# Varying a minibinder against a VapC family toxin

The target is a type II toxin-antitoxin system VapC family toxin from Bryobacterales.

Target sequence: MQAFVLDVSACLPWCFEDEFSPLADQALDWAAEGSTLHFPAIWPLEIGNALHQAVRRQRITQEQAGRFLQELGNFLFHIHPPPDLFKLPTLLDLSRRHGLTVYDAAYLDLAMRLALPVATQDEALIRACTGVNVPLVGPTALPPE

Starting minibinder: QRIRLPPDSYPAKYLYKRVYRDARRVLPYAEERGATDDQLRFLRSIMRRAERREGDPFDLRDELEDFYDRVFR

The predicted pose of the binder on its target:
């Protein structure tokens, strides 16, 4: 049974008719095979904002956004609680050392604490994960070379 | 074990599109590799079912992986 930390950029393509992402392909395969999806506390707000912007741009309707959120409930997932004030200095330090927003540092911190890979298309988070040897979820290759 | 996705769900629709795209991309290489008429018919059946969203999309993905293994490995 696999587990990984999932960023919005790795699952949001599932919602759109015109997007393909090798990372989203791999994340979907793992999620559907029963892998547990791990999220920092900021993630629900991030996915909510991404869907709100997609509705505003008329890429999807409000009803479609709501249905997508319900459908995500079919997966096994764990949304982790926010850090308390005593943990914030650790996140601030991680942000400073890796040039991350505190929100991105929450993803890195979670992955480090759980010893889990991260699925993300965010370049800053990718560089930070590489720098501290947190594995990245990679795409599954099916097409011929 | 495997999560069952409703076939009308967005993740399922994404997977159908992926299977169709990958099968379509593999077809000319399978022809070059000398795949049999039965093998090509099977691949085209995968493509048709994915396009029509018929059957479990994970089963279609597994069928495509099996096809790939038989023809290219």
């Amino acid at each position: 049974m696999q587990a990984f930390v999932l960023d919005v950029s790795a699952c949001l393509p599932w919602c759109f008719e015109d997007e393909f992402s090798p990372l989203a392909d791999q994340a979907l395969d793992w999620a559907a095979e029963g892998s547990t999806l791990h999220f920092p506390a900021i993630w629900p707000l991030e996915i909510g904002n991404a869907l709100h912007q997609a509705v505003r741009r008329q890429r999807i309707t409000q009803e479609q956004a709501g249905r997508f959120l319900q459908e995500l409930g079919n997966f096994l997932f764990h949304i982790h609680p926010p850090p308390d004030l005593f943990k914030l200095p650790t996140l601030l330090d991680l942000s400073r050392r890796h040039g991350l927003t505190v929100y991105d540092a929450a993803y890195l911190d979670l992955a480090m604490r759980l010893a889990l890979p991260v699925a993300t298309q965010d370049e800053a988070l990718i560089r930070a994960c590489t720098g501290v040897n947190v594995p990245l979820v990679g795409p599954t290759a099916l097409p011929p070379e | 074990q495997r999560i069952r996705l409703p076939p009308d769900s967005y993740p399922a629709k994404y997977l159908y599109k992926r299977v169709y795209r990958d099968a379509r991309r593999v077809l000319p290489y399978a022809e070059e590799r000398g795949a049999t008429d039965d093998q090509l018919r099977f691949l085209r059946s995968i493509m048709r079912r994915a396009e029509r969203r018929e059957g479990d999309p994970f089963d279609l993905r597994d069928e495509l992986e099996d096809f790939y293994d038989r023809v290219f490995r």

All structures and binding effects here come from a computer model's assessment of the interface, not from measurement.

## What do Y10F and Y14R do in helix 1?

The mutant ranks better and becomes the best design so far. F10 loses tyrosine's hydrogen bond to target Q64 but still rests against C15 and F68. R14 trades aromatic contact with target F20 for hydrogen bonds to the backbone of P13, F16 and E19, and now forms a salt bridge with D25. Arginine plausibly suits these oxygen atoms, though neither substitution is tested alone.

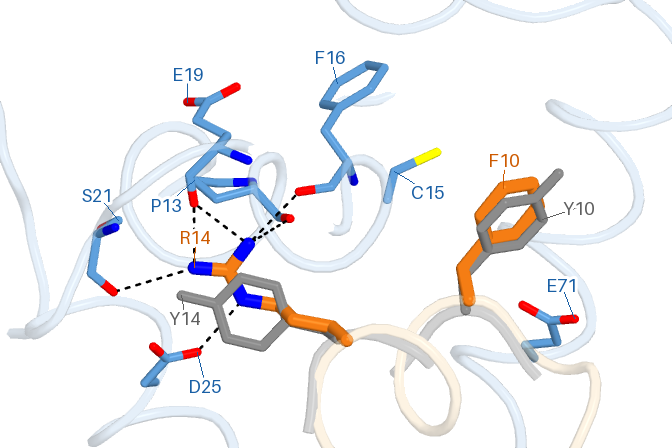
Y14R and Y10F near target P13, F16, E19, D25 and E71, with old side chains gray, new ones orange and target residues blue. Here and below, any dashes link polar atoms that lie close in one sampled model; the text follows the consensus of the predictions, so the two can differ.

## How does F10L fare?

It is a poorer predicted binder, so F10 stays. Leucine still reaches target C15 and Q64 but loses F68 and the backbone hydrogen bond to E71. A flat ring probably fills this site more fully.

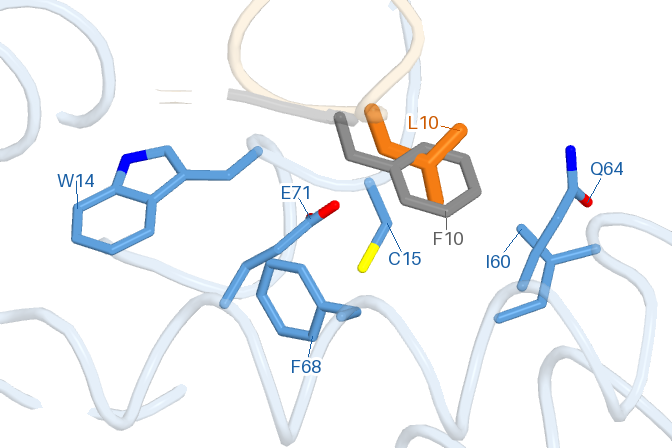
F10L beside target C15, Q64, F68 and E71.

## What about F10Q with D62K in helix 3?

The pair ranks worse. Q10 loses target F68 and Q64, again suggesting a preference for a ring. D62K removes a negative charge near target E33, which seems sensible, but the lysine finds no lasting partner.

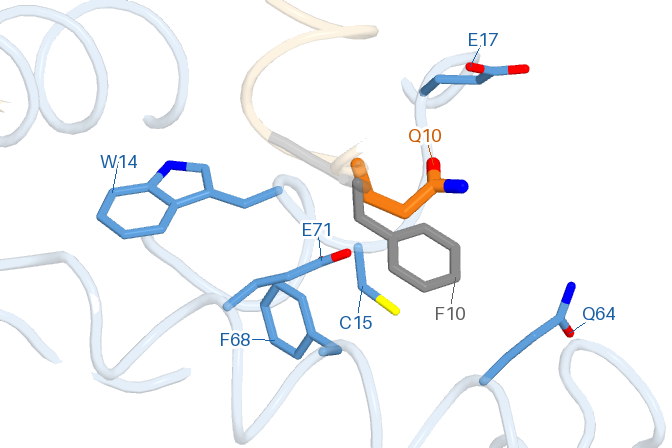
F10Q beside target C15, Q64, F68 and E71.

## What happens with K17R and P28D in helix 1?

The modelled interface improves, and both are carried forward. The contacts hardly explain why: R17 touches target E17 but loses lysine's salt bridges to E17 and D18, while position 28 has no stable target contact either way. Binder K13 does gain a salt bridge to E17, and removing a proline might steady the helix.

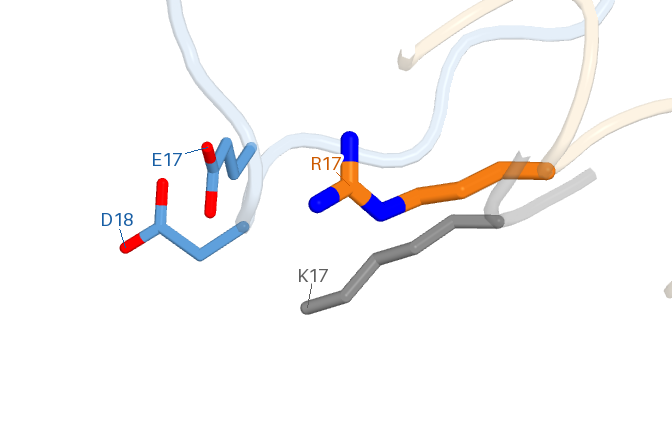
K17R beside target E17 and D18.

## How do R14P and R18Y affect helix 1?

They are predicted to be severely damaging, and the model cannot place the binder reliably. Gone are the arginines that paired with target D25 and D29, respectively. Proline also tends to disrupt helices, so several causes are possible.

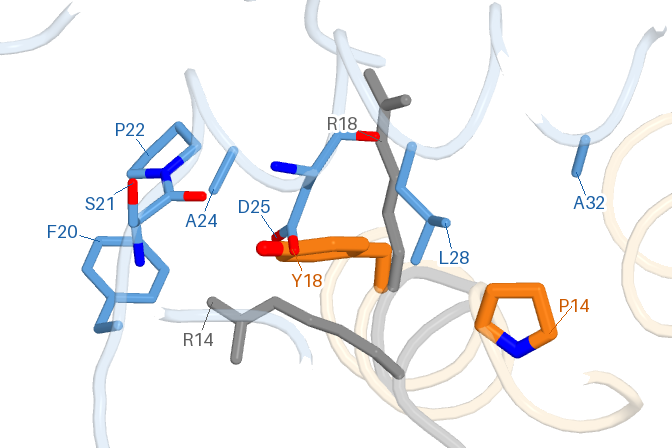
R14P and R18Y laid onto the earlier design's pose, near target F20, D25 and L28.

## What follows from S9K and Y68W?

This mutant is far less likely to bind, by the model, and its position on the target is uncertain. S9, in the loop before helix 1, had touched target E71, while Y68 in helix 3 lay against L142, P143 and P144. Either larger side chain might fit badly.

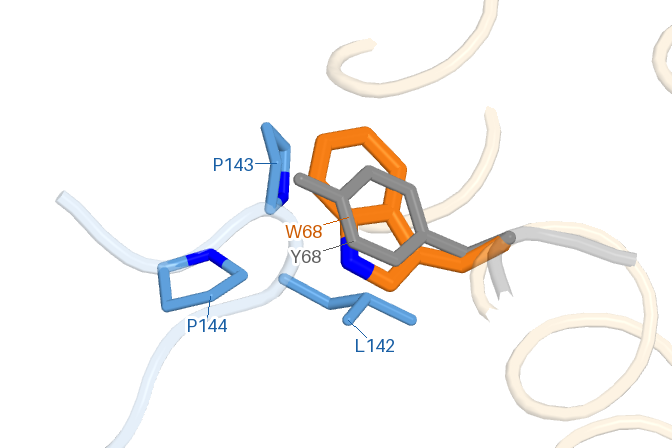
Y68W laid onto the earlier design's pose, beside target L142, P143 and P144.

## What does I3Y do in the N-terminal loop?

It ranks far worse. Tyrosine keeps the backbone hydrogen bond to target A32 and contact with N74 and F75, but loses G34. Compact isoleucine may fit more snugly, although the contacts change too little to explain such a drop.

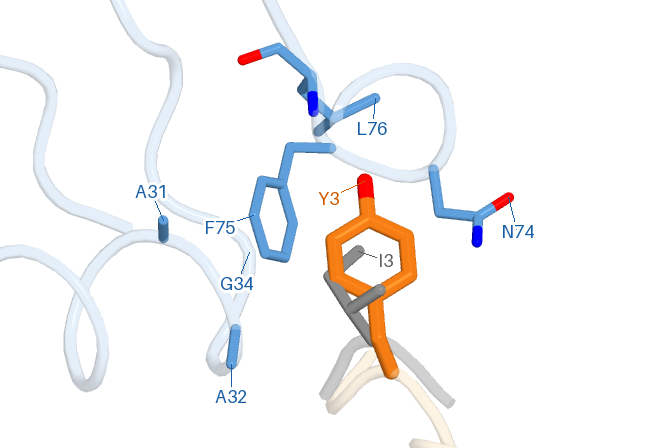
I3Y among target A32, G34, N74 and F75.

## How does helix 1 respond to V26F?

The modelled interface deteriorates. Both residues touch target L142, so the ring adds no new partner. Meanwhile binder R18 loses its hydrogen bond to target Q26, hinting that the bulk shifts the helix.

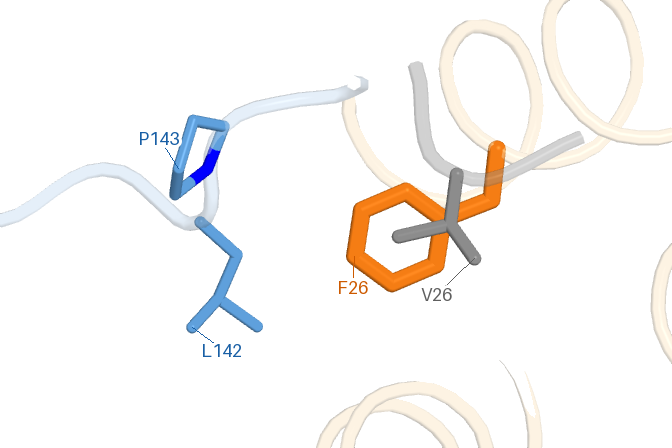
V26F beside target L142 and P143.

## What comes of F58Q in helix 3?

It is predicted to be advantageous and joins the best design so far. Phenylalanine lay against target D29, A32 and E33, whereas glutamine hydrogen-bonds to E33 and the backbone of A32. An amide probably suits this acidic edge better than a nonpolar ring. Binder R2 also regains a salt bridge to E33.

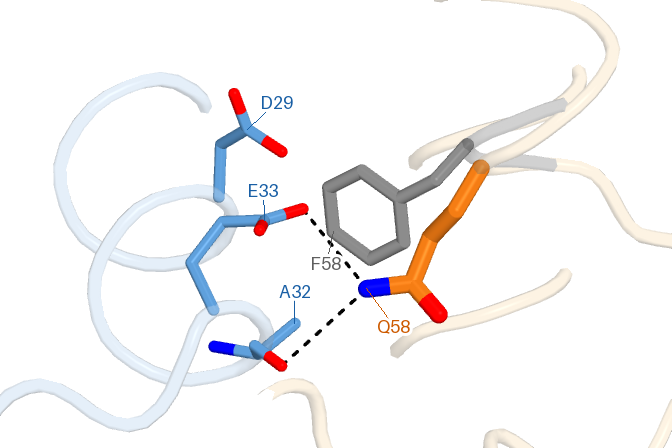
F58Q beside target D29, A32 and E33.

## Does E65R in helix 3 matter?

The charge reversal is predicted to be tolerated, ranking about the same, and is not kept. Glutamate touches target L142, and arginine only grazes it. With a nonpolar neighbour, the sign of the charge seems unimportant.

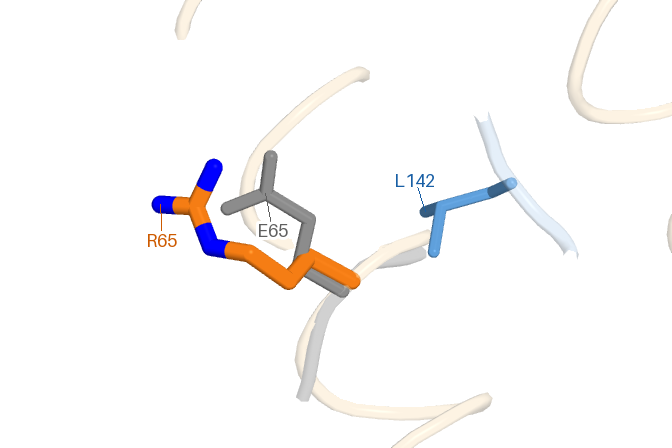
E65R beside target L142.

## What is the effect of R2L with L15V?

The mutant is a much poorer predicted binder. In the N-terminal loop, L2 touches target E33 but cannot replace arginine's salt bridge. Position 15 in helix 1 only brushes target D29 with either residue. The lost charge is one suspect, and valine's weaker preference for helices is another.

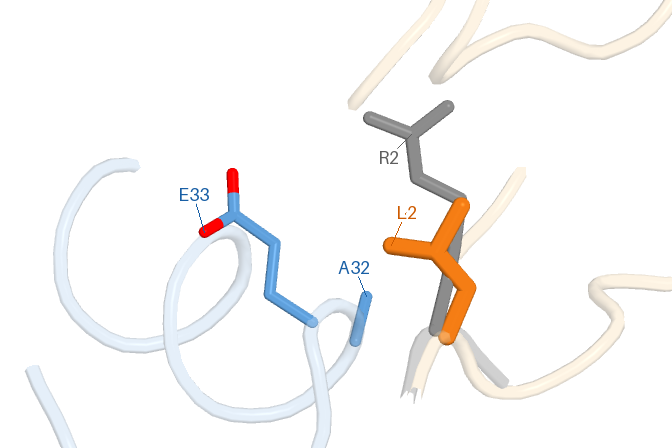
R2L beside target A32 and E33.

## And S9K paired with D22V in helix 1?

This ranks far worse, with no dependable binding arrangement. Previously S9 touched target E71 and D22 touched L142. Both mutants containing S9K fare badly, casting suspicion on the lysine, but it is never tested alone.

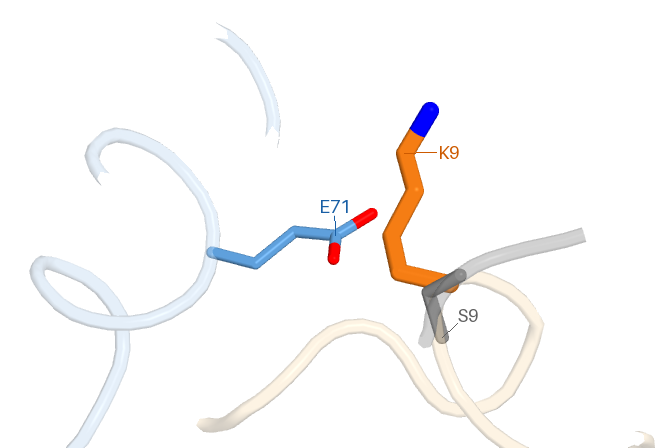
S9K beside target E71.

## How does the loop take I3P?

The mutant is less likely to bind, by the model. Proline has no backbone NH to donate, and the hydrogen bond to target A32 disappears, along with contact with G34 and F75. Isoleucine appears to fasten this loop through both backbone and side chain.

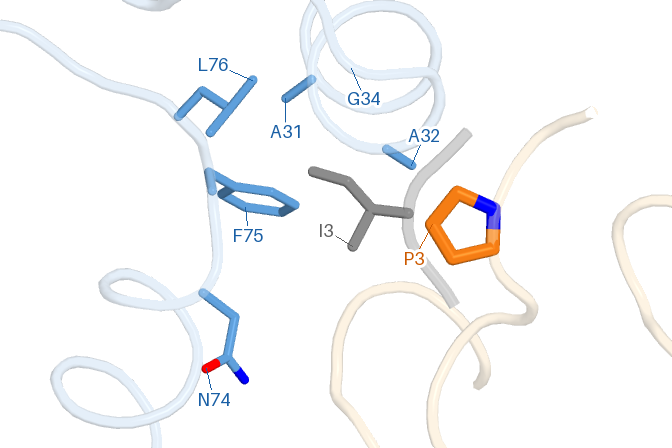
I3P near target A32, G34 and F75.

## What does R17V change in helix 1?

The ranking is essentially unchanged, and R17 is retained. Arginine's hydrogen bonds to the backbone of target E17 and E19 vanish, and valine makes no lasting contact. Those bonds apparently contribute little.

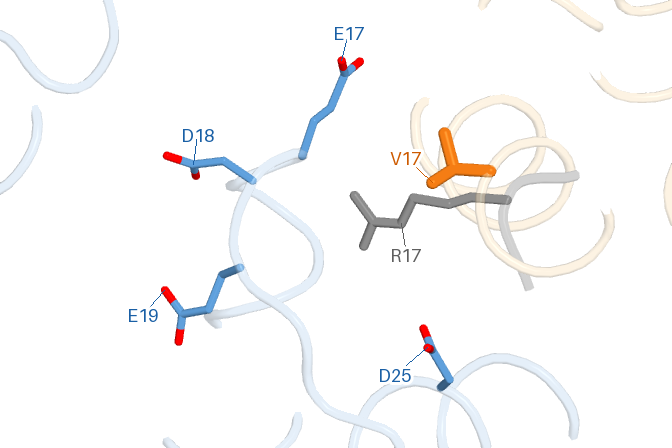
R17V near target E17, D18 and E19.

## What happens with R2E in the N-terminal loop?

The modelled interface deteriorates sharply. The salt bridge to target E33 is lost, and glutamate scarcely meets A32 or E33. This single substitution supports a preference for positive charge here, with repulsion between the acids a likely added cost.

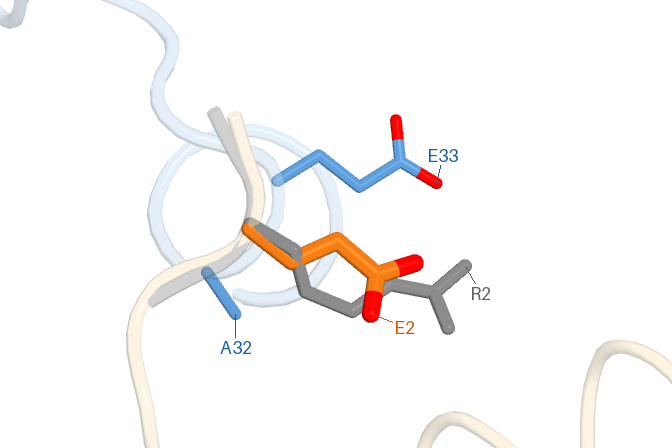
R2E beside target A32 and E33.

## Does D56A, in the loop before helix 3, make a difference?

It gives a better predicted binder and is carried forward. Neither residue has a stable target contact, so the effect seems indirect, perhaps through loop shape or reduced negative charge near an acidic surface. Elsewhere, binder D22 gains contact with target A141 and a hydrogen bond to the backbone of L142.

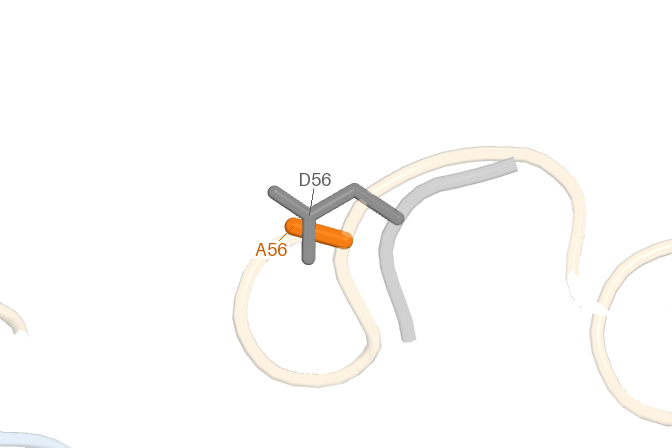
D56A, with no target residue close enough to be drawn.

## How do D28P and Q58H fare together?

They rank far worse. H58 hydrogen-bonds to target D29 but loses glutamine's bond to the backbone of A32. The restored proline in helix 1 makes no lasting target contact, yet binder F10 loses target W14, E71 and L72. The binder may sit differently, and either substitution could be responsible.

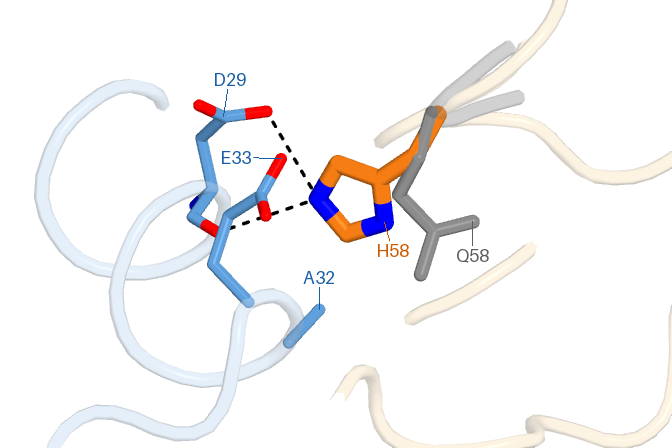
Q58H beside target D29, A32 and E33.

## What about R18Y with D22E in helix 1?

The pair is predicted to be damaging. Y18 still touches target D25 and D29 but loses the D29 salt bridge and hydrogen bonds to Q26 and T140. E22 keeps the bond to the L142 backbone but loses close contact with A141. Arginine's lost network is a plausible cause, though not an isolated one. Since this mutant can still be placed on the target, R14P may have mattered more in the earlier pairing with R18Y.

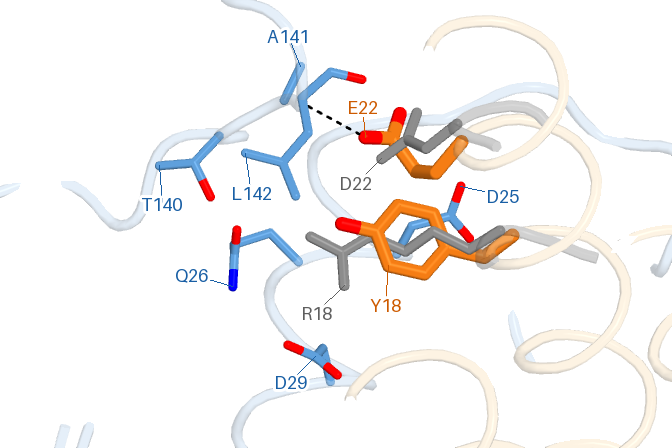
R18Y and D22E near target D25, Q26, D29, T140, A141 and L142.

## The final design

The best design overall carries Y10F, Y14R, K17R, P28D, D56A and F58Q. It ranks far better than the start, and its interface is predicted with confidence.

Final sequence: QRIRLPPDSFPAKRLYRRVYRDARRVLDYAEERGATDDQLRFLRSIMRRAERREGAPQDLRDELEDFYDRVFR

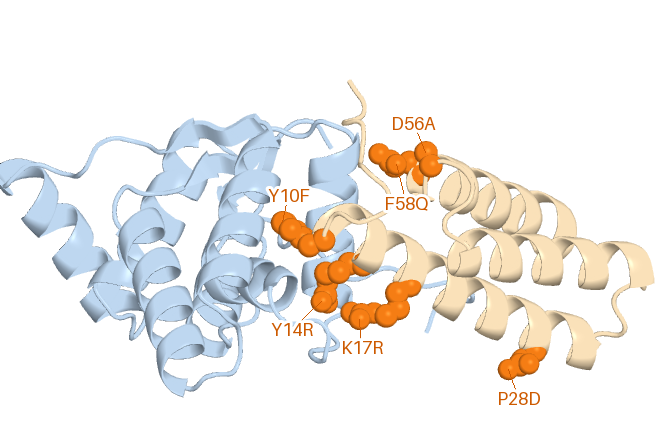
The final complex, with the target pale blue, the binder pale orange and side chains that differ from the start as orange spheres.

## What does this target want from a binder?

The predictions favor positive charge facing the target's acids: binder R2 at E33, R14 at D25 and R18 at D29. The two helix 1 arginines also hydrogen-bond to the target's backbone, though their individual contributions are not isolated. At binder position 58, glutamine is preferred to phenylalanine beside target A32 and E33.

The nonpolar contacts favor particular shapes. Binder F10 suits the patch around target W14, F68 and L72, and I3 fits against A32, G34 and F75 while bonding backbone to backbone. Binder D22, R25, V26, Y29 and Y68 hold the target's tail around L142 and P143. Positions 17 and 65 appear more flexible, and alanine is favored over aspartate at 56 without touching the target.

The predictions argue against an acid at binder position 2, tyrosine or proline at 3, leucine at 10 and phenylalanine at 26. Lysine at 9, tyrosine at 18 and prolines introduced into helix 1 also look risky, though that evidence comes from paired substitutions.